# Substitutions in a helical minibinder against an Hpt domain protein

The target, an Hpt domain protein from Rhodobacterales: MMMQGGLDMVSGLEKIRSRFLDLLEARRQSIAHHAVQAYDGITVEDVNDNLAAARDILHQIAGTAGSLGFEELGASARFCENEIIAHLTGPDNDLALCPDGLLVQLDDFVRQCHDTAD

The starting binder, 74 residues long: STPEEDEALEAILIAQAQEVDKQIDALRVQAAAAEAAGDTERHLDLTRQIGERYAINKVLGGQILVIFKKKWFN

Co-folded model of the target and the binder:
């Protein structure tokens, strides 16, 4: 079935945006979960594996959000991703420690996801 | 507590944690310089001060996390 060109492009982009927002809600929940698990982590692995999981989700958002019209969210995701990378490659990466600054930044990002999908 | 009270407390806790983070960053610069200079006594003292700031941040972050959990998991 052939669709009209201009309407087909708008509808297609709207569907991709809608799926992005549905996935964003799941990603928000996962990031919030990983932030709690990292902060409450007992071992270096507990902390760092959860931060790495949050980093990977942030990377996915940063890579796609801007092209779908969510430029601010994408920039915020990249900022949070880079802050996690800085910790995981920094001098405290062998401590069972999630910095308070990361928790605050992840909270800000989780709020932004919530507000964007709301 | 009310959402408004939680928001006010959160802002205070975040500001305190950010100040402690700035102190840790400054202490790390000084500790690196002391280590490079071979000043073992100063390096040990600065490392102790960094540890004290981490302990403060653990308390602050614990309170921030209580508010975080209330927002996103209730």
């Amino acid at each position: 079935m052939m669709m009209q060109g201009g309407l087909d492009m708008v509808s297609g982009l709207e569907k991709i945006r809608s799926r992005f927002l549905d996935l964003l809600e799941a990603r928000r929940q996962s990031i919030a979960h990983h932030a709690v698990q990292a902060y409450d982590g007992i071992t270096v692995e507990d902390v760092n594996d959860n931060l790495a999981a949050a980093r990977d989700i942030l990377h996915q958002i940063a890579g796609t959000a801007g092209s779908l019209g969510f430029e601010e969210l994408g920039a915020s995701a990249r900022f949070c991703e880079n802050e996690i990378i800085a910790h995981l490659t920094g001098p405290d990466n062998d401590l069972a420690l999630c910095p308070d600054g990361l928790l605050v930044q992840l909270d800000d990002f989780v709020r932004q996801c919530h507000d964007t999908a709301d | 507590s009310t959402p408004e009270e939680d928001e006010a407390l959160e802002a205070i806790l975040i500001a305190q944690a950010q100040e402690v983070d700035k102190q840790i960053d400054a202490l790390r610069v000084q500790a690196a310089a002391a280590e490079a200079a071979g000043d073992t006594e100063r390096h040990l003292d600065l490392t102790r001060q960094i540890g004290e700031r981490y302990a403060i941040n653990k308390v602050l972050g614990g309170q921030i996390l209580v508010i975080f959990k209330k927002k996103w998991f209730n």

The site is mostly helical. Target Ala32, Ala35, Val36, Tyr39, Leu103 and Val104 form a largely nonpolar patch, bordered by Asp40, Asp100 and Asp107, while a target loop presents Asp92, Leu95 and Leu97. The binder meets this surface mainly with its second helix.

All structures and binding effects here are predicted by computation, and none has been measured. Each variant is compared with its parent, the best design up to that point.

## The loop and the rim of the patch

What follows from D21H in the binder's first helix and Y54F in its second? Predicted affinity falls. Phe54 lies against target Leu95 and Leu97 but lacks the hydroxyl that hydrogen-bonds Tyr54 to target Asp92. Binder residue 21 has no lasting contact in either form, so the missing bond is the likelier cause, though the pair is not separated.

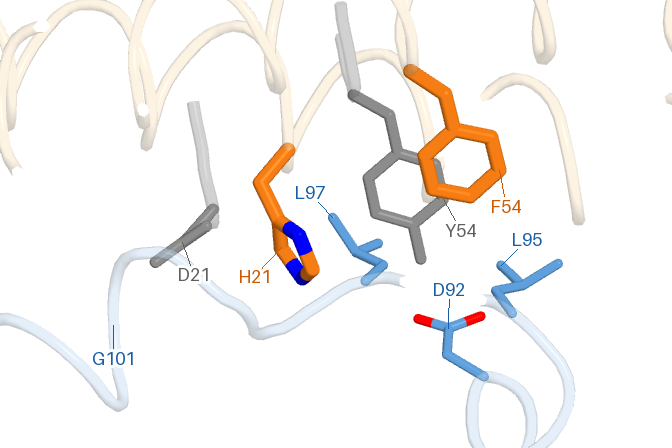
Y54F and D21H, with old side chains in gray, new ones in orange, and target Asp92, Leu95, Leu97 and Gly101 in blue. Dashes in these pictures mark polar contacts in a single prediction; some don't hold up in repeat predictions, and the text doesn't count them.

How does the binder fare with E10K in the first helix and N57H in the second? It is predicted to bind much more weakly. Lys10 turns a like-charge encounter with target Asp107 into a salt bridge, and His57 hydrogen-bonds to target Asp100, which Asn57 only grazes. Binder Asp21 now sits near that same aspartate and may repel it, but the otherwise attractive contacts do not explain so large a loss.

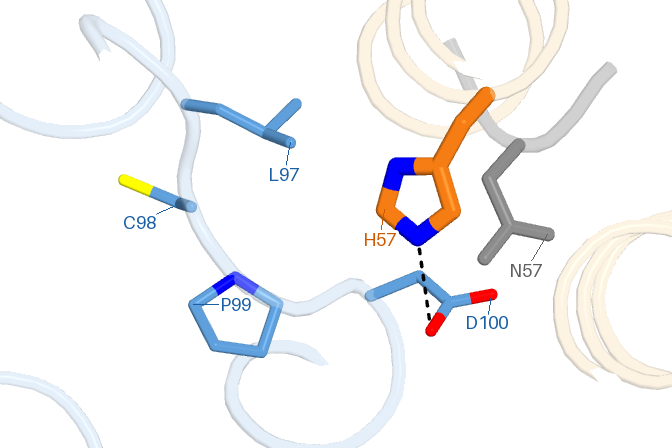
N57H beside target Leu97, Cys98, Pro99 and Asp100.

What about K58V and F73I, both in the second helix? Predicted affinity is higher, and this variant becomes the parent. Val58 gives up the hydrogen bonds of Lys58 to target Tyr39. Ile73 keeps the phenylalanine's contact with target Ala32 and Val36, though not with His33. A compact branched side chain may suit that spot, but neither substitution can be credited alone.

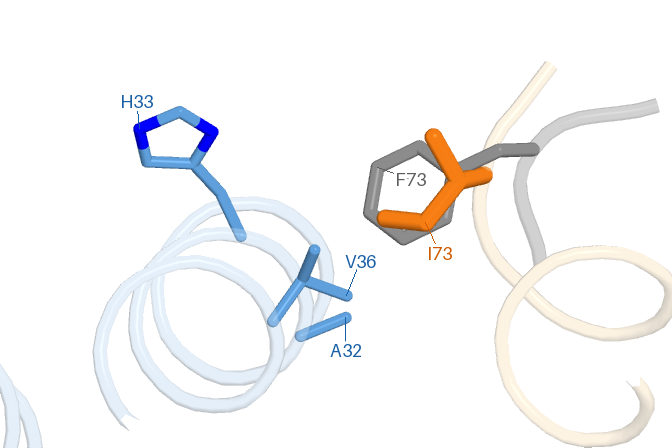
F73I beside target Ala32, His33 and Val36.

What does R28F do in the binder's first helix? It is predicted to be deleterious. Binder Arg28 forms a salt bridge with target Asp92, whereas the uncharged ring finds no stable partner. Binder Tyr54 also loses target Asp92 and Leu97, and binder Ile64 leaves target Leu103, suggesting that the bridge helps seat other parts of the interface.

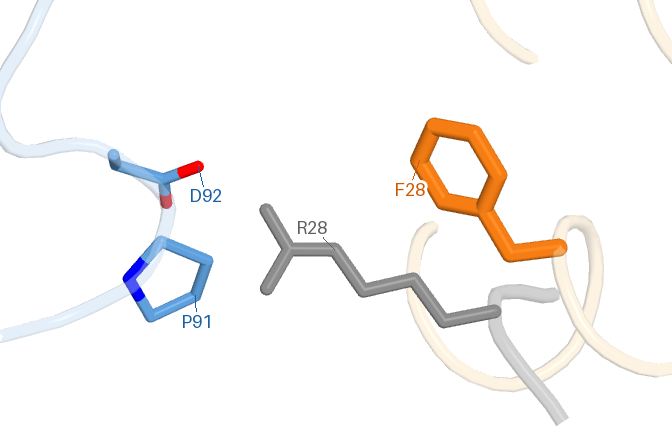
R28F near target Pro91 and Asp92.

How do L60R and G62A in the second helix compare with the parent? Predicted affinity is far lower. Arg60 loses the leucine's glancing contact with target Asp100, and Ala62, like the glycine, only brushes target Tyr39. These small differences leave the result unexplained.

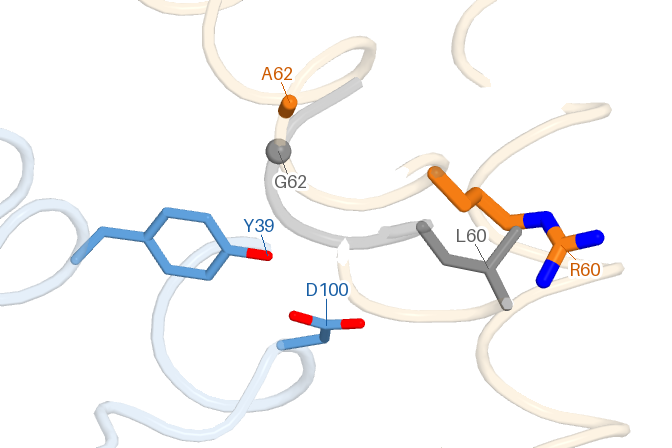
G62A and L60R with target Tyr39 and Asp100.

What happens when Y54R accompanies V58K? The variant is expected to be a stronger binder. Arg54 trades the tyrosine's hydrogen bond to target Asp92 and its contact with target Leu97 for a salt bridge to that aspartate. The restored Lys58 rests against target Tyr39 and regains its hydrogen bonds there. Either change could contribute, and the new parent differs from the start by Y54R and F73I.

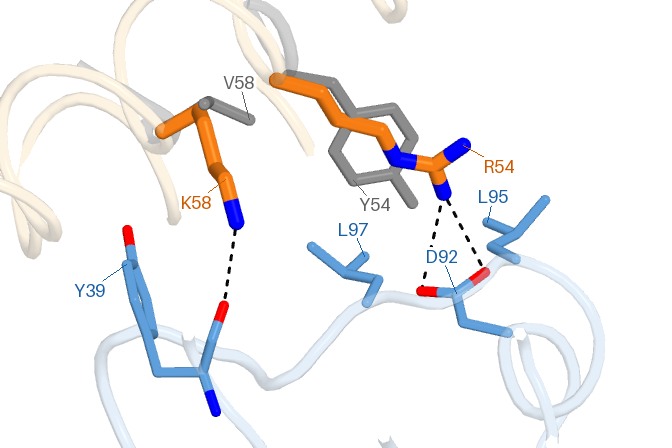
Y54R and V58K with target Tyr39, Asp92, Leu95 and Leu97.

## The helical face and its surroundings

What is the effect of E10H with W72D, near the binder's C-terminus? Predicted affinity falls sharply, and no reliable binding arrangement emerges. In the parent, Trp72 hydrogen-bonds to target Asp107 and covers target Val110, Arg111 and His114. Aspartate would remove that broad surface and bring negative charge toward Asp107. This is a plausible cause, although His10 may share responsibility.

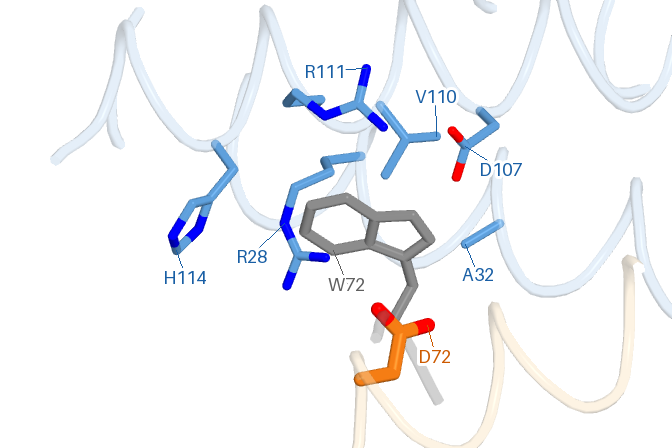
W72D, overlaid on the parent's pose, with target Arg28, Ala32, Asp107, Val110, Arg111 and His114.

How does the binder respond to F68Q in its second helix? It is predicted to bind far more weakly. Binder Phe68 nestles among target Ala32, Ala35, Val36, Leu103 and Asp107, whereas Gln68 holds no persistent contact and the binder docks differently. A polar amide is probably a poor replacement for the ring in this mostly nonpolar setting.

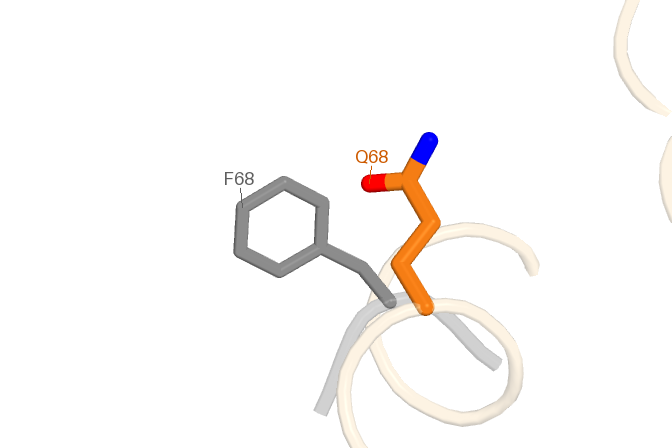
F68Q, with the parent binder overlaid on the variant's pose.

And what of F68Y? This substitution is predicted to be strongly deleterious. Tyr68 contacts target Leu103, Val104 and Asp107 but leaves Ala32, Ala35 and Val36. Binder Trp72 shifts onto those vacated residues, abandoning target Arg111 and His114, and binder Ile73 loses target Ala32. The added hydroxyl apparently cannot be housed where the phenylalanine sits.

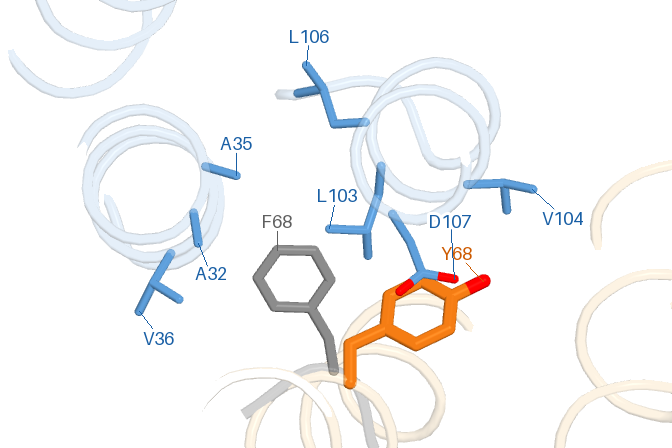
F68Y among target Ala32, Ala35, Val36, Leu103, Val104 and Asp107.

What comes of combining R28K and N57L? The variant is expected to be a weaker binder. Lys28 preserves the salt bridge to target Asp92. Leu57 presses a nonpolar side chain against target Asp100, and binder Asp21 also comes up against that acid. An unfavorable setting for Asp100 may be the cost, though a difference between lysine and arginine cannot be excluded.

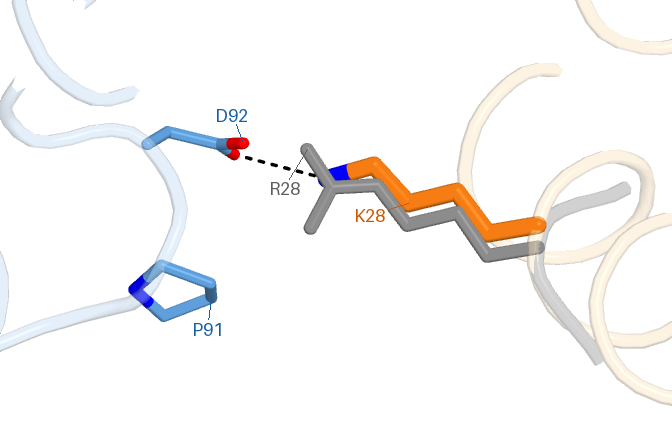
R28K near target Pro91 and Asp92.

Where do E10M and I73L leave the design? Predicted affinity is lower. Met10 touches target Asp107 without the glutamate's like charge, Leu73 retains target Ala32 and Val36, and binder Glu7 gains a salt bridge to target Arg111. Against these, binder Asp21 again approaches target Asp100. The contacts offer no clear explanation.

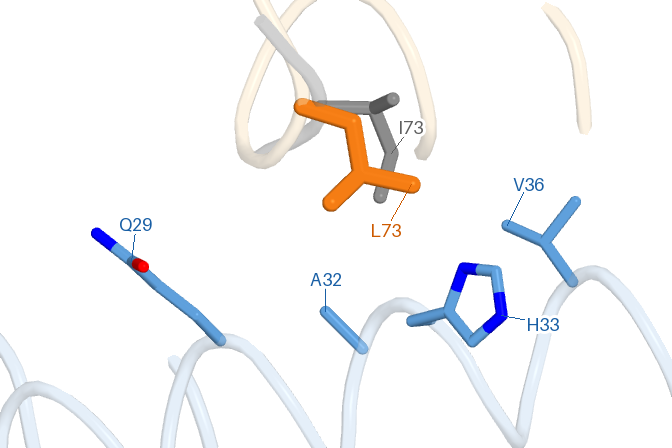
I73L beside target Gln29, Ala32, His33 and Val36.

What if F68Y is paired with K58M? Predicted affinity falls steeply. Met58 keeps a backbone hydrogen bond to target Tyr39 but loses the lysine's other contacts there. Binder Tyr68 and Trp72 rearrange as before, and binder Leu65 leaves target Val36. Since F68Y alone causes a large predicted loss, this says little about methionine.

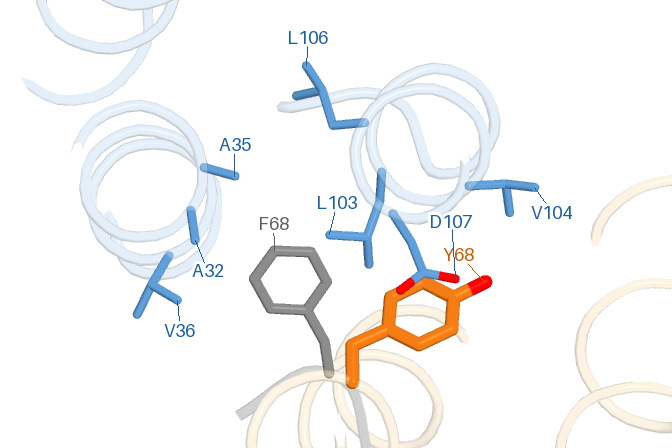
F68Y in the paired variant, with target Ala32, Ala35, Val36, Leu103 and Asp107.

How do R54Y and F68L act together? The variant is expected to be a much weaker binder, and its placement on the target is uncertain. Tyr54 cannot form the arginine's salt bridge to target Asp92, but earlier parents dock with tyrosine there. Suspicion therefore falls mainly on Leu68, which may be too small to fill the ring's place.

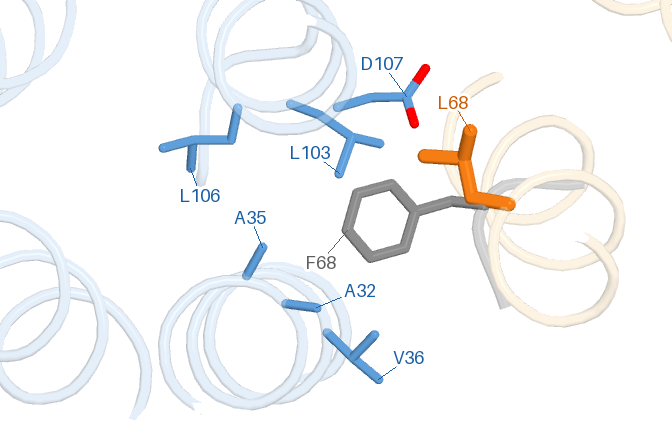
F68L with target Ala32, Ala35, Val36, Leu103, Leu106 and Asp107.

## The acidic border and the aromatic contacts

What does A17S change in the binder's first helix? The variant is predicted to bind more tightly and becomes the parent. Ala17 scarcely reaches target Asp100, whereas Ser17 hydrogen-bonds to it. Made alone, this substitution earns the credit, probably because a small hydroxyl gives the carboxylate a partner while adding little bulk.

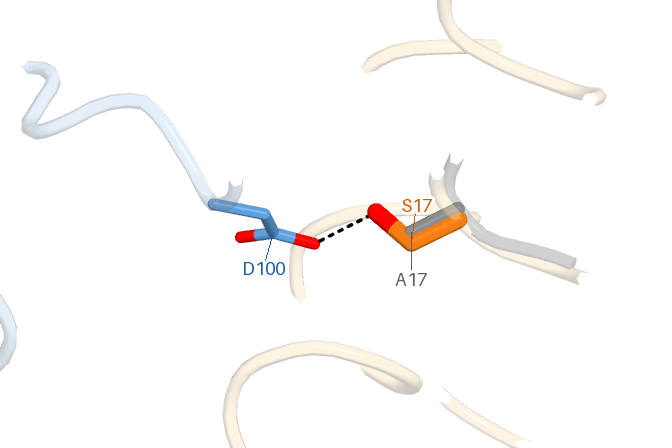
A17S beside target Asp100.

What results from R54A with G62E? Predicted affinity is much lower. Ala54 cannot bridge to target Asp92, and binder Arg28 loses its own bridge to that residue. Glu62 makes only marginal contact with target Tyr39. Release of the loop is a likely cause, although the other variant that replaces binder Gly62 also fares badly, so that position may matter too.

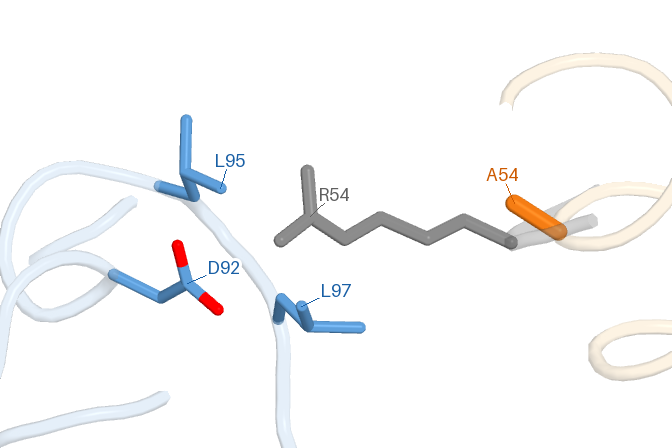
R54A near target Asp92, Leu95 and Leu97.

How does the design fare with F68I and W72F? The pair is predicted to be highly deleterious. Ile68 retains only target Leu103 and Asp107. Phe72 meets target Ala32, Val36 and Val110, but loses Arg111, His114 and the hydrogen bond to Asp107. Binder Ile64, Leu65 and Lys69 also lose packing, suggesting that the smaller side chains unsettle the fit along the helix.

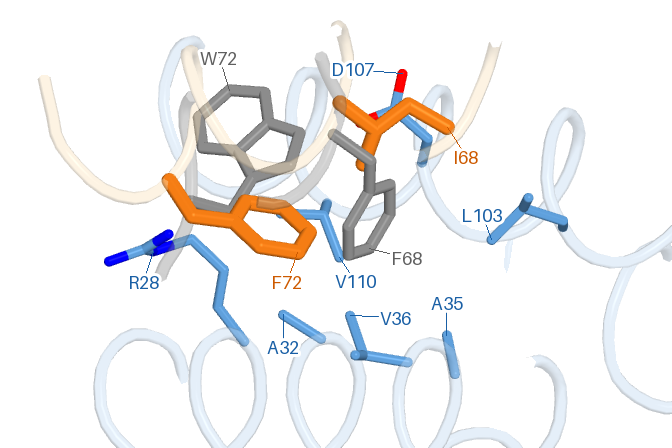
W72F and F68I with target Ala32, Ala35, Val36, Leu103, Asp107 and Val110.

## The whole interface

The best design carries A17S, Y54R and F73I. Its interface is modelled with confidence, and its predicted affinity is far higher than that of the start.

Its sequence: STPEEDEALEAILIAQSQEVDKQIDALRVQAAAAEAAGDTERHLDLTRQIGERRAINKVLGGQILVIFKKKWIN

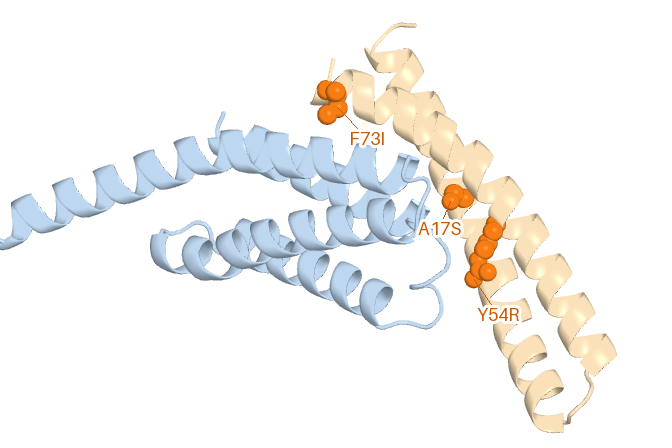
The final complex, with the target in pale blue, the binder in pale orange, and the side chains changed by A17S, Y54R and F73I as orange spheres.

The predictions most clearly favor phenylalanine at binder position 68, supported on the nonpolar patch by Ile64 and Leu65. They also favor tryptophan at 72 and accommodate isoleucine at 73, although both are tested only in pairs. Around this core, they favor partners for the target's acids: a small hydroxyl at binder position 17 for Asp100, and positive side chains at 28 and 54 for Asp92. Binder Lys58 engages target Tyr39, while binder Lys69 and Lys71, never varied, bridge to target Asp40 and Asp107.

The predictions argue against replacing binder Phe68, even with tyrosine, and against giving up the salt bridges to the loop. More tentatively, they disfavor enlarging binder Gly62 or drawing binder Asp21 toward target Asp100. A new salt bridge or hydrogen bond does not by itself ensure higher predicted affinity, so each must be weighed against what shifts elsewhere in the interface.